Researcher: The target is a tRNA (guanine-N(7)-)-methyltransferase from Myxococcia: MGRPEPPVRYDEIAPRAPDGPIDLSSLAPGGGPIELDIGFGRGRSLFERAEAAPEARIVGVELKAKWAWRVEQRRRRLGLDRVVVFAGDARDLLDRAGPDGSVARVFVHFPDPWWKKRHAKRRVLGPSFLDTLARLLEPGGALYVQTDVEARALLYRDLIAAHADFALDGGRGWVEANPFGARSNREARADEDGLPVYRLLAHRLPLGPPAP

The starting design is a 75-residue minibinder: SPHSLPRAERQRLIDRFRELAQDLHAGVPGARDRLIAWGAENGIELSSMTDSDAIEMYRTLRNEFEDLNDDEDLQ

Backbone model:
Amino acid sequence: MGRPEPPVRYDEIAPRAPDGPIDLSSLAPGGGPIELDIGFGRGRSLFERAEAAPEARIVGVELKAKWAWRVEQRRRRLGLDRVVVFAGDARDLLDRAGPDGSVARVFVHFPDPWWKKRHAKRRVLGPSFLDTLARLLEPGGALYVQTDVEARALLYRDLIAAHADFALDGGRGWVEANPFGARSNREARADEDGLPVYRLLAHRLPLGPPAP
Amino acid sequence: SPHSLPRAERQRLIDRFRELAQDLHAGVPGARDRLIAWGAENGIELSSMTDSDAIEMYRTLRNEFEDLNDDEDLQ
């Protein structure tokens, strides 16, 4: 009889991955390539990618529960069953995800913002997370990373270049534009403001040595 | 806290921050000093940041204000 008007507690209503192992190949229907969107924010990148790559099965992970919940509501309104979104820490989720070699592309949007030094102690995009991505990516699969801080971009480039299972695209990894037809909200605003975005592209090596 | 300002005041604040961040990126003479002084007037400590970090702070604050605007539009 009462109104179903709970307080908006996003951490309680946001979509969450199961606690145990995650089978990325079973989350969404279809047989298309599996793509990961890490840090999808308010969702522009997810929906633009779904439109640009109509066969792709997209798994999104966003740390902010409010954004993940709102994106899930929009996904449902659009009937996009190929898109699955979770609130949570991508490191925790993907560490327990498989199958190995099942992912065609990984997009990482604006990882490790400057203020996170005051709220979290460890960078998301580090050696351990790269090991996880290398495990999940198919040979030849793409890793795309963007940031708006040059020093951070150079750090990520060096981390990726040092990793045994990745090669920077064209030896340098820099790309001048987003090649996937899927801009994040933050990227679009940077274009409007005339402020820089630094973009790295790498691929999973087909015959690299075993991960360290 | 700038997040507590009325929406119109948040918009004026972020518009000015954008202009200062654009000047800083473009290397306009005096841009850093003007940004720091503006920040002090608005309770935003910028003097200990690199130019790149200050620009990132602008982008972060703009995103947070847009999130607040979205919340208010849903009211």

How does it sit?

Modeller: Its third helix runs past the target's Trp114, Asp148 and Leu195, ending in acidic residues that meet a patch of target arginines and lysines. Its first helix touches the target loop around Asp193. None of these binders has been made or tested, so all structures and binding effects are predictions.

Researcher: What does lysine in place of Arg62, in the third helix, do?

Modeller: Arg62 forms a salt bridge with the target's Asp193 and lies against its Arg189. Predicted binding is reduced. The variant has no reliable modelled placement, but lysine may be a poor substitute for arginine's broad charged group.

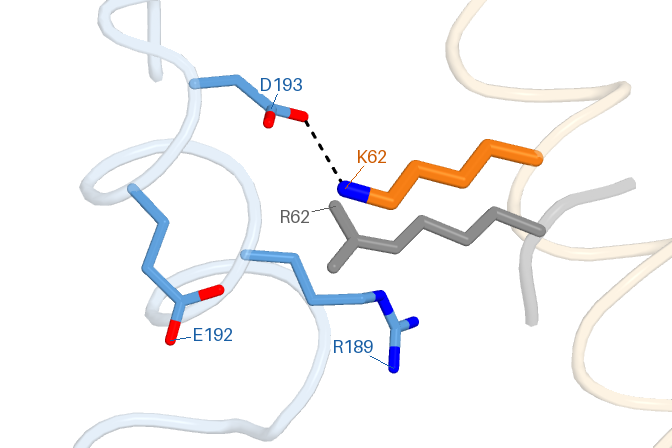
Lysine (orange) in place of Arg62 (gray), with target Arg189, Glu192 and Asp193 (blue). Dashes in these pictures mark polar contacts in a single prediction; the text goes by what most predictions agree on, which may be fewer bonds.

Researcher: And leucine in place of Ser52, early in that helix?

Modeller: Ser52 only grazes the target's Val149 and Glu150. Computed binding goes down. The new arrangement is uncertain, so crowding is just a possible cause.

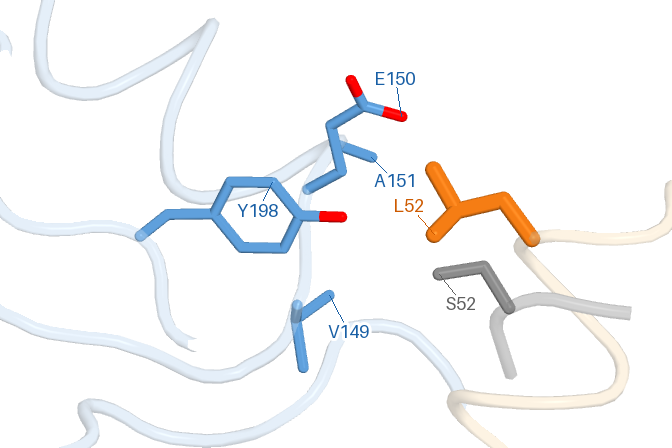
Leucine in place of Ser52, with target Val149 and Glu150.

Researcher: What about leucine in place of Glu66, farther along?

Modeller: Glu66 makes salt bridges with the target's Arg42 and Arg189. The edit is predicted to impair binding. No dependable structure emerges, though leucine presumably leaves those positive charges without a partner.

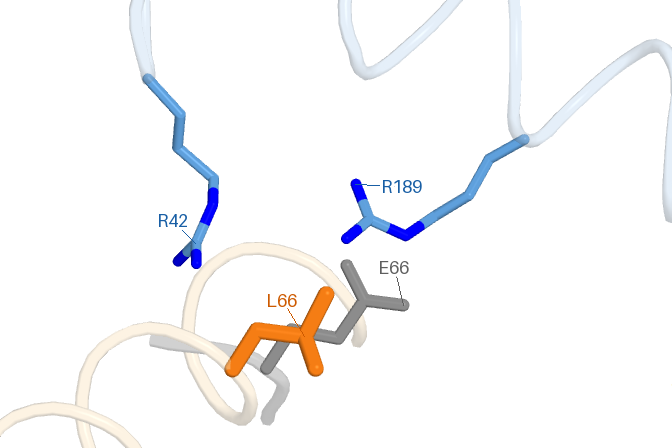
Leucine in place of Glu66, with target Arg42 and Arg189.

Researcher: Tyrosine in place of Arg59, mid-helix?

Modeller: Arg59 pairs with the target's Asp148, rests on its Leu195 and hydrogen-bonds to its Pro196 backbone. Predicted binding is about unchanged. Tyrosine lies against target Arg186, Arg189, Ala190 and Leu195, perhaps offsetting the lost polar contacts.

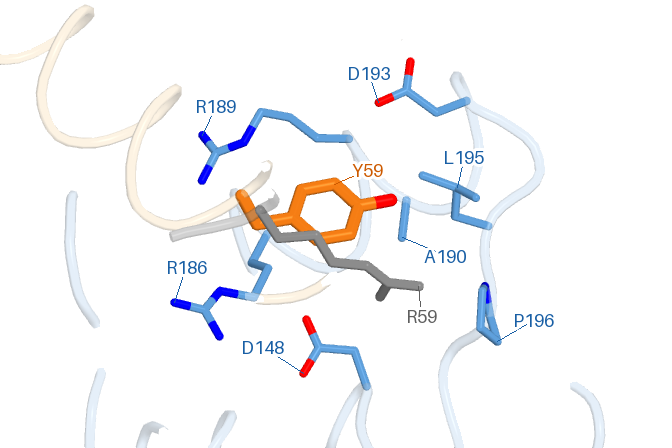
Tyrosine in place of Arg59, with target Asp148, Arg186, Arg189, Ala190 and Leu195.

Researcher: And glycine in place of neighbouring Thr60?

Modeller: Thr60 touches the target's Trp115 and hydrogen-bonds to its Arg186. Computed binding holds roughly level. Glycine hardly reaches the target, suggesting that threonine's contacts add little. The starting design remains the current lead.

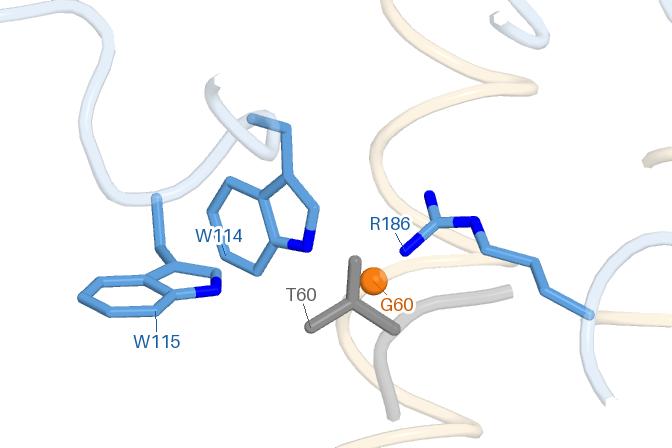
Glycine in place of Thr60, with target Trp114, Trp115 and Arg186.

Researcher: What happens with serine in place of Glu56, on the same helix?

Modeller: Glu56 sits against the target's Pro113, Trp114 and Val149 and pairs with its Arg152, while lying near its negatively charged Asp148. Predicted binding is improved, making this the current lead. Serine stays against Trp114 and hydrogen-bonds to Asp148, and its backbone bonds to target Arg186. The binder's Ser52 also gains a hydrogen bond to the target's Glu150 backbone. Trading charge repulsion for a hydrogen bond probably outweighs the lost salt bridge.

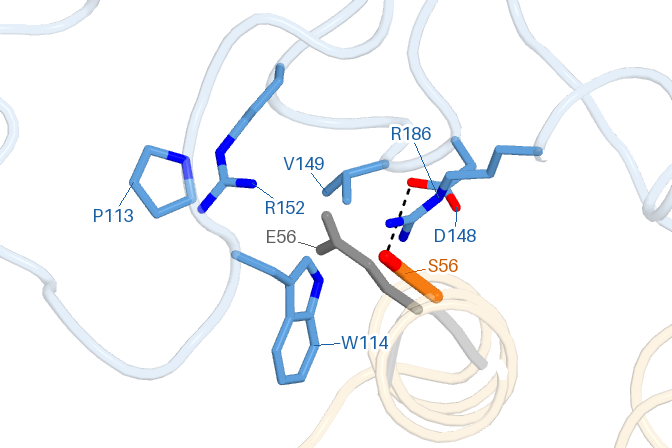
Serine in place of Glu56, with target Trp114, Asp148, Arg152 and Arg186.

Researcher: With Ser56 kept, what about glutamine in place of Asp70?

Modeller: Near the helix's end, Asp70 forms salt bridges with the target's Arg42 and Arg70. Computed binding hardly moves, so the edit is dropped. Glutamine hydrogen-bonds to Arg70 and the binder's Asn63 picks up Arg42, which may compensate.

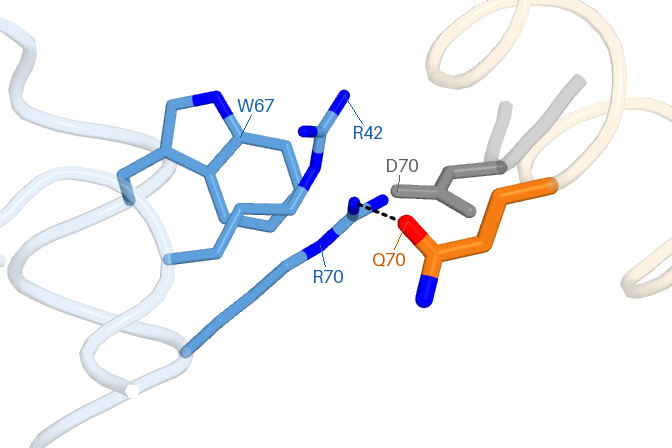
Glutamine in place of Asp70, with target Arg42, Trp67 and Arg70.

Researcher: And leucine in place of Arg59?

Modeller: In the current lead, Arg59 pairs with the target's Asp148 and bonds to the backbone of its Leu195 and Pro196. Computed binding goes up sharply, and the edit is carried forward. Leucine nestles against target Asp148 and Ala190, while the binder's Arg62 and Asp67 gain salt bridges. A compact nonpolar side chain may fit here better than charged arginine or bulkier tyrosine, although the tyrosine step predates Ser56.

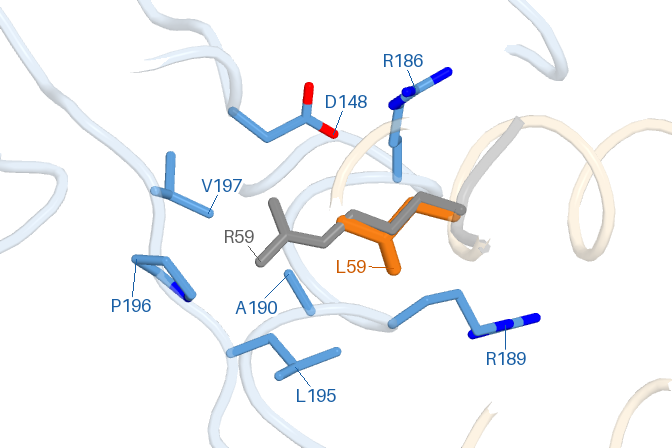
Leucine in place of Arg59, with target Asp148, Ala190, Leu195 and Pro196.

Researcher: How does glutamine in place of Thr60 fare?

Modeller: Thr60 now just hydrogen-bonds to the target's Arg186. Predicted binding is essentially unchanged, and threonine stays. Glutamine keeps that bond and leans on target Trp115 and Arg186. Taken with glycine, this suggests a tolerant position.

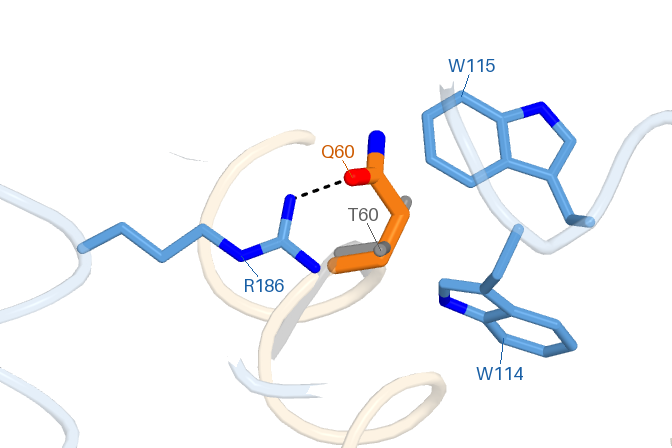
Glutamine in place of Thr60, with target Trp115 and Arg186.

Researcher: In the first helix, what about tryptophan in place of Ala21?

Modeller: Ala21 just brushes the target's Leu195. Computed binding goes down steeply. The binder cannot be placed with confidence, possibly because the large ring lacks room.

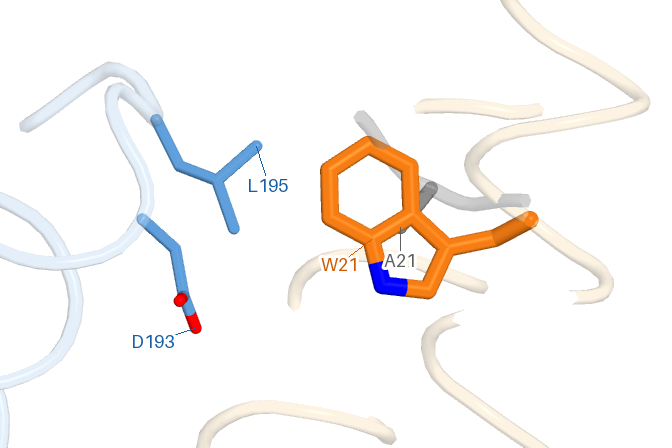
Tryptophan in place of Ala21, with target Asp193 and Leu195.

Researcher: And tyrosine in place of Ala21?

Modeller: From the same light contact with target Leu195, this step is predicted to impair binding severely. Tyrosine does reach Leu195, but the binder's His25 loses target Leu195 and Pro196, and its Gln22 loses a hydrogen bond. Despite gains elsewhere, bulk here seems to pry the first helix away. Alanine stays.

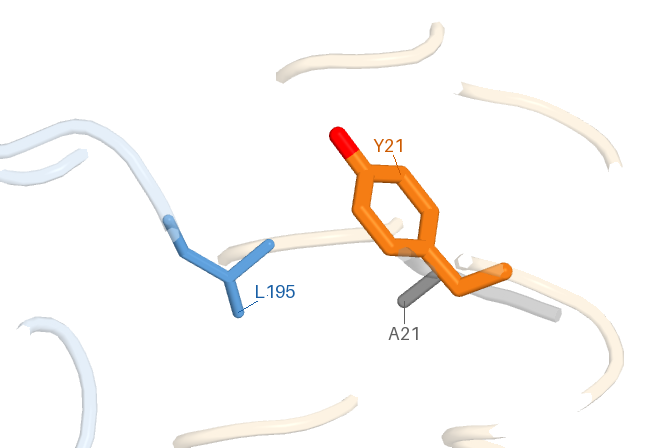
Tyrosine in place of Ala21, with target Leu195.

Researcher: Isoleucine in place of Gln22, next door?

Modeller: Gln22 hydrogen-bonds to the target's Asp193 backbone. Computed binding stays about the same, so the current lead stands. Isoleucine makes little contact and the binder's Arg62 loses its salt bridges, but binder Arg18 gains one with Asp193, perhaps balancing the losses.

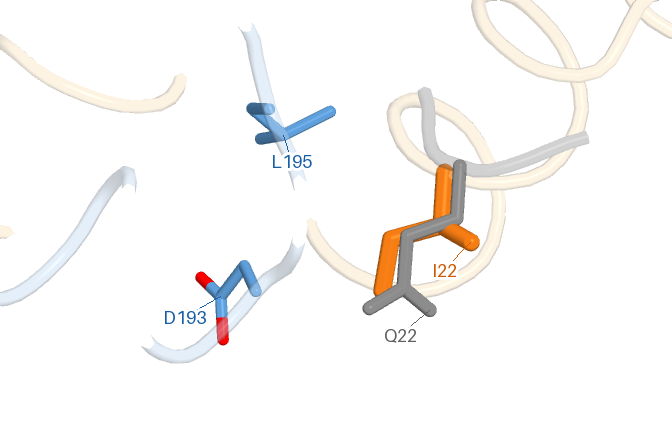
Isoleucine in place of Gln22, with target Asp193 and Leu195.

Researcher: What about lysine in place of Arg18, a turn earlier?

Modeller: Arg18 rests against the target's Asp193. Predicted binding shows no real change, and arginine is retained. Lysine makes the same contact, so either seems adequate.

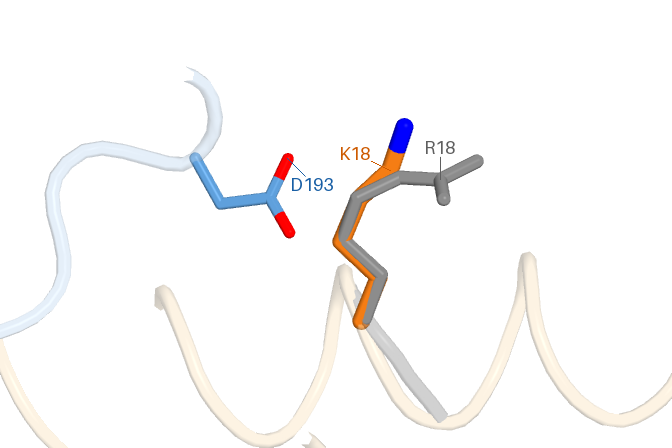
Lysine in place of Arg18, with target Asp193.

Researcher: In the third helix, valine in place of Ile55?

Modeller: Ile55 presses on the target's Leu195. Computed binding is similar, leaving the current lead as it is. Valine still reaches Leu195, so the extra carbon appears dispensable.

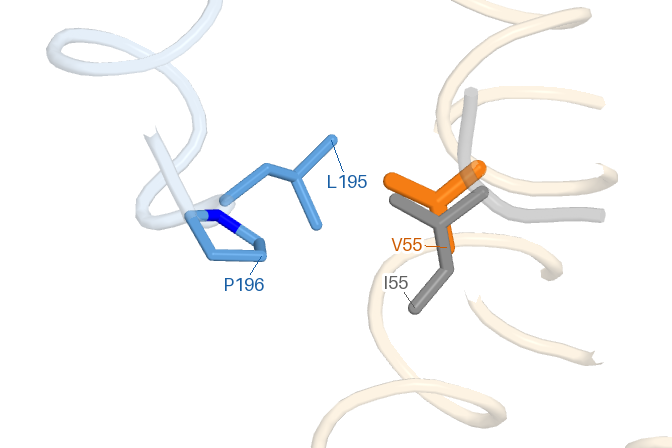
Valine in place of Ile55, with target Leu195 and Pro196.

Researcher: And glutamate in place of nearby Asp53?

Modeller: Asp53 has only faint contact with the target's Val149. The edit is predicted to improve binding and is kept. Glutamate lies against target Trp114, and the binder's Leu59 gains contact with target Arg186. With the charge unchanged, longer reach is the likely reason.

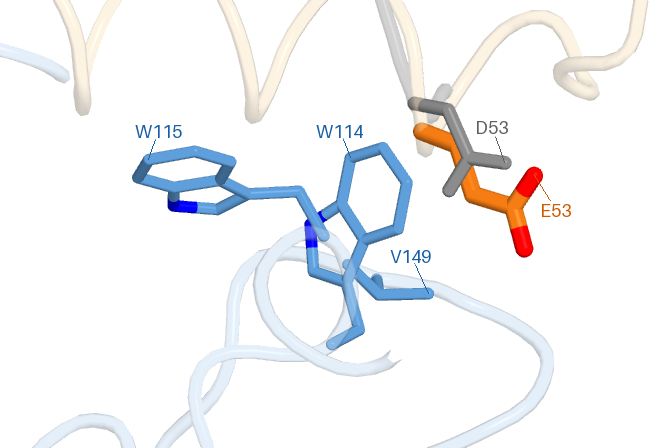
Glutamate in place of Asp53, with target Trp114, Trp115 and Val149.

Researcher: Which design comes out best overall?

Modeller: The one carrying Glu53, Ser56 and Leu59, whose predicted binding is greatly improved over the start: SPHSLPRAERQRLIDRFRELAQDLHAGVPGARDRLIAWGAENGIELSSMTDSEAISMYLTLRNEFEDLNDDEDLQ

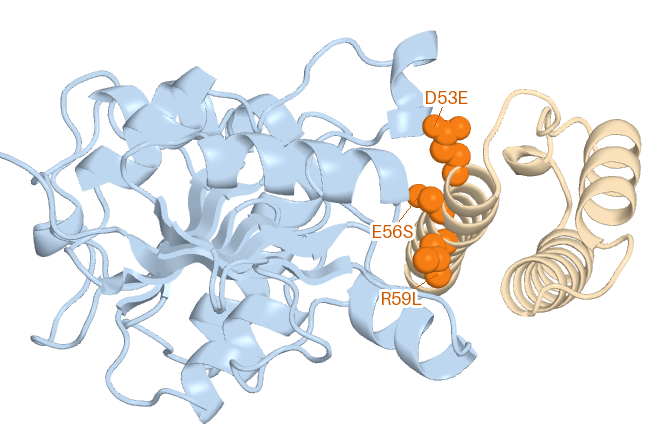
The whole final complex, with the target pale blue, the binder pale orange and the changed side chains as orange spheres.

Researcher: So what does this target want from a binder?

Modeller: The predictions favor an interface centred on the binder's third helix. Position 53 does best with enough length to reach target Trp114, position 56 with a small hydrogen-bonding side chain beside target Asp148, and position 59 with a compact nonpolar one against target Ala190. They also favor keeping Arg62 opposite the target's Glu192 and Asp193, and Glu66 opposite its Arg42 and Arg189.

Binder positions 18, 22, 55, 60 and 70 tolerate the alternatives tried. The predictions argue against an acid at 56, leucine at 52 or 66, lysine at 62 and, most strongly, large aromatic rings at 21, where the first helix appears to need a small side chain.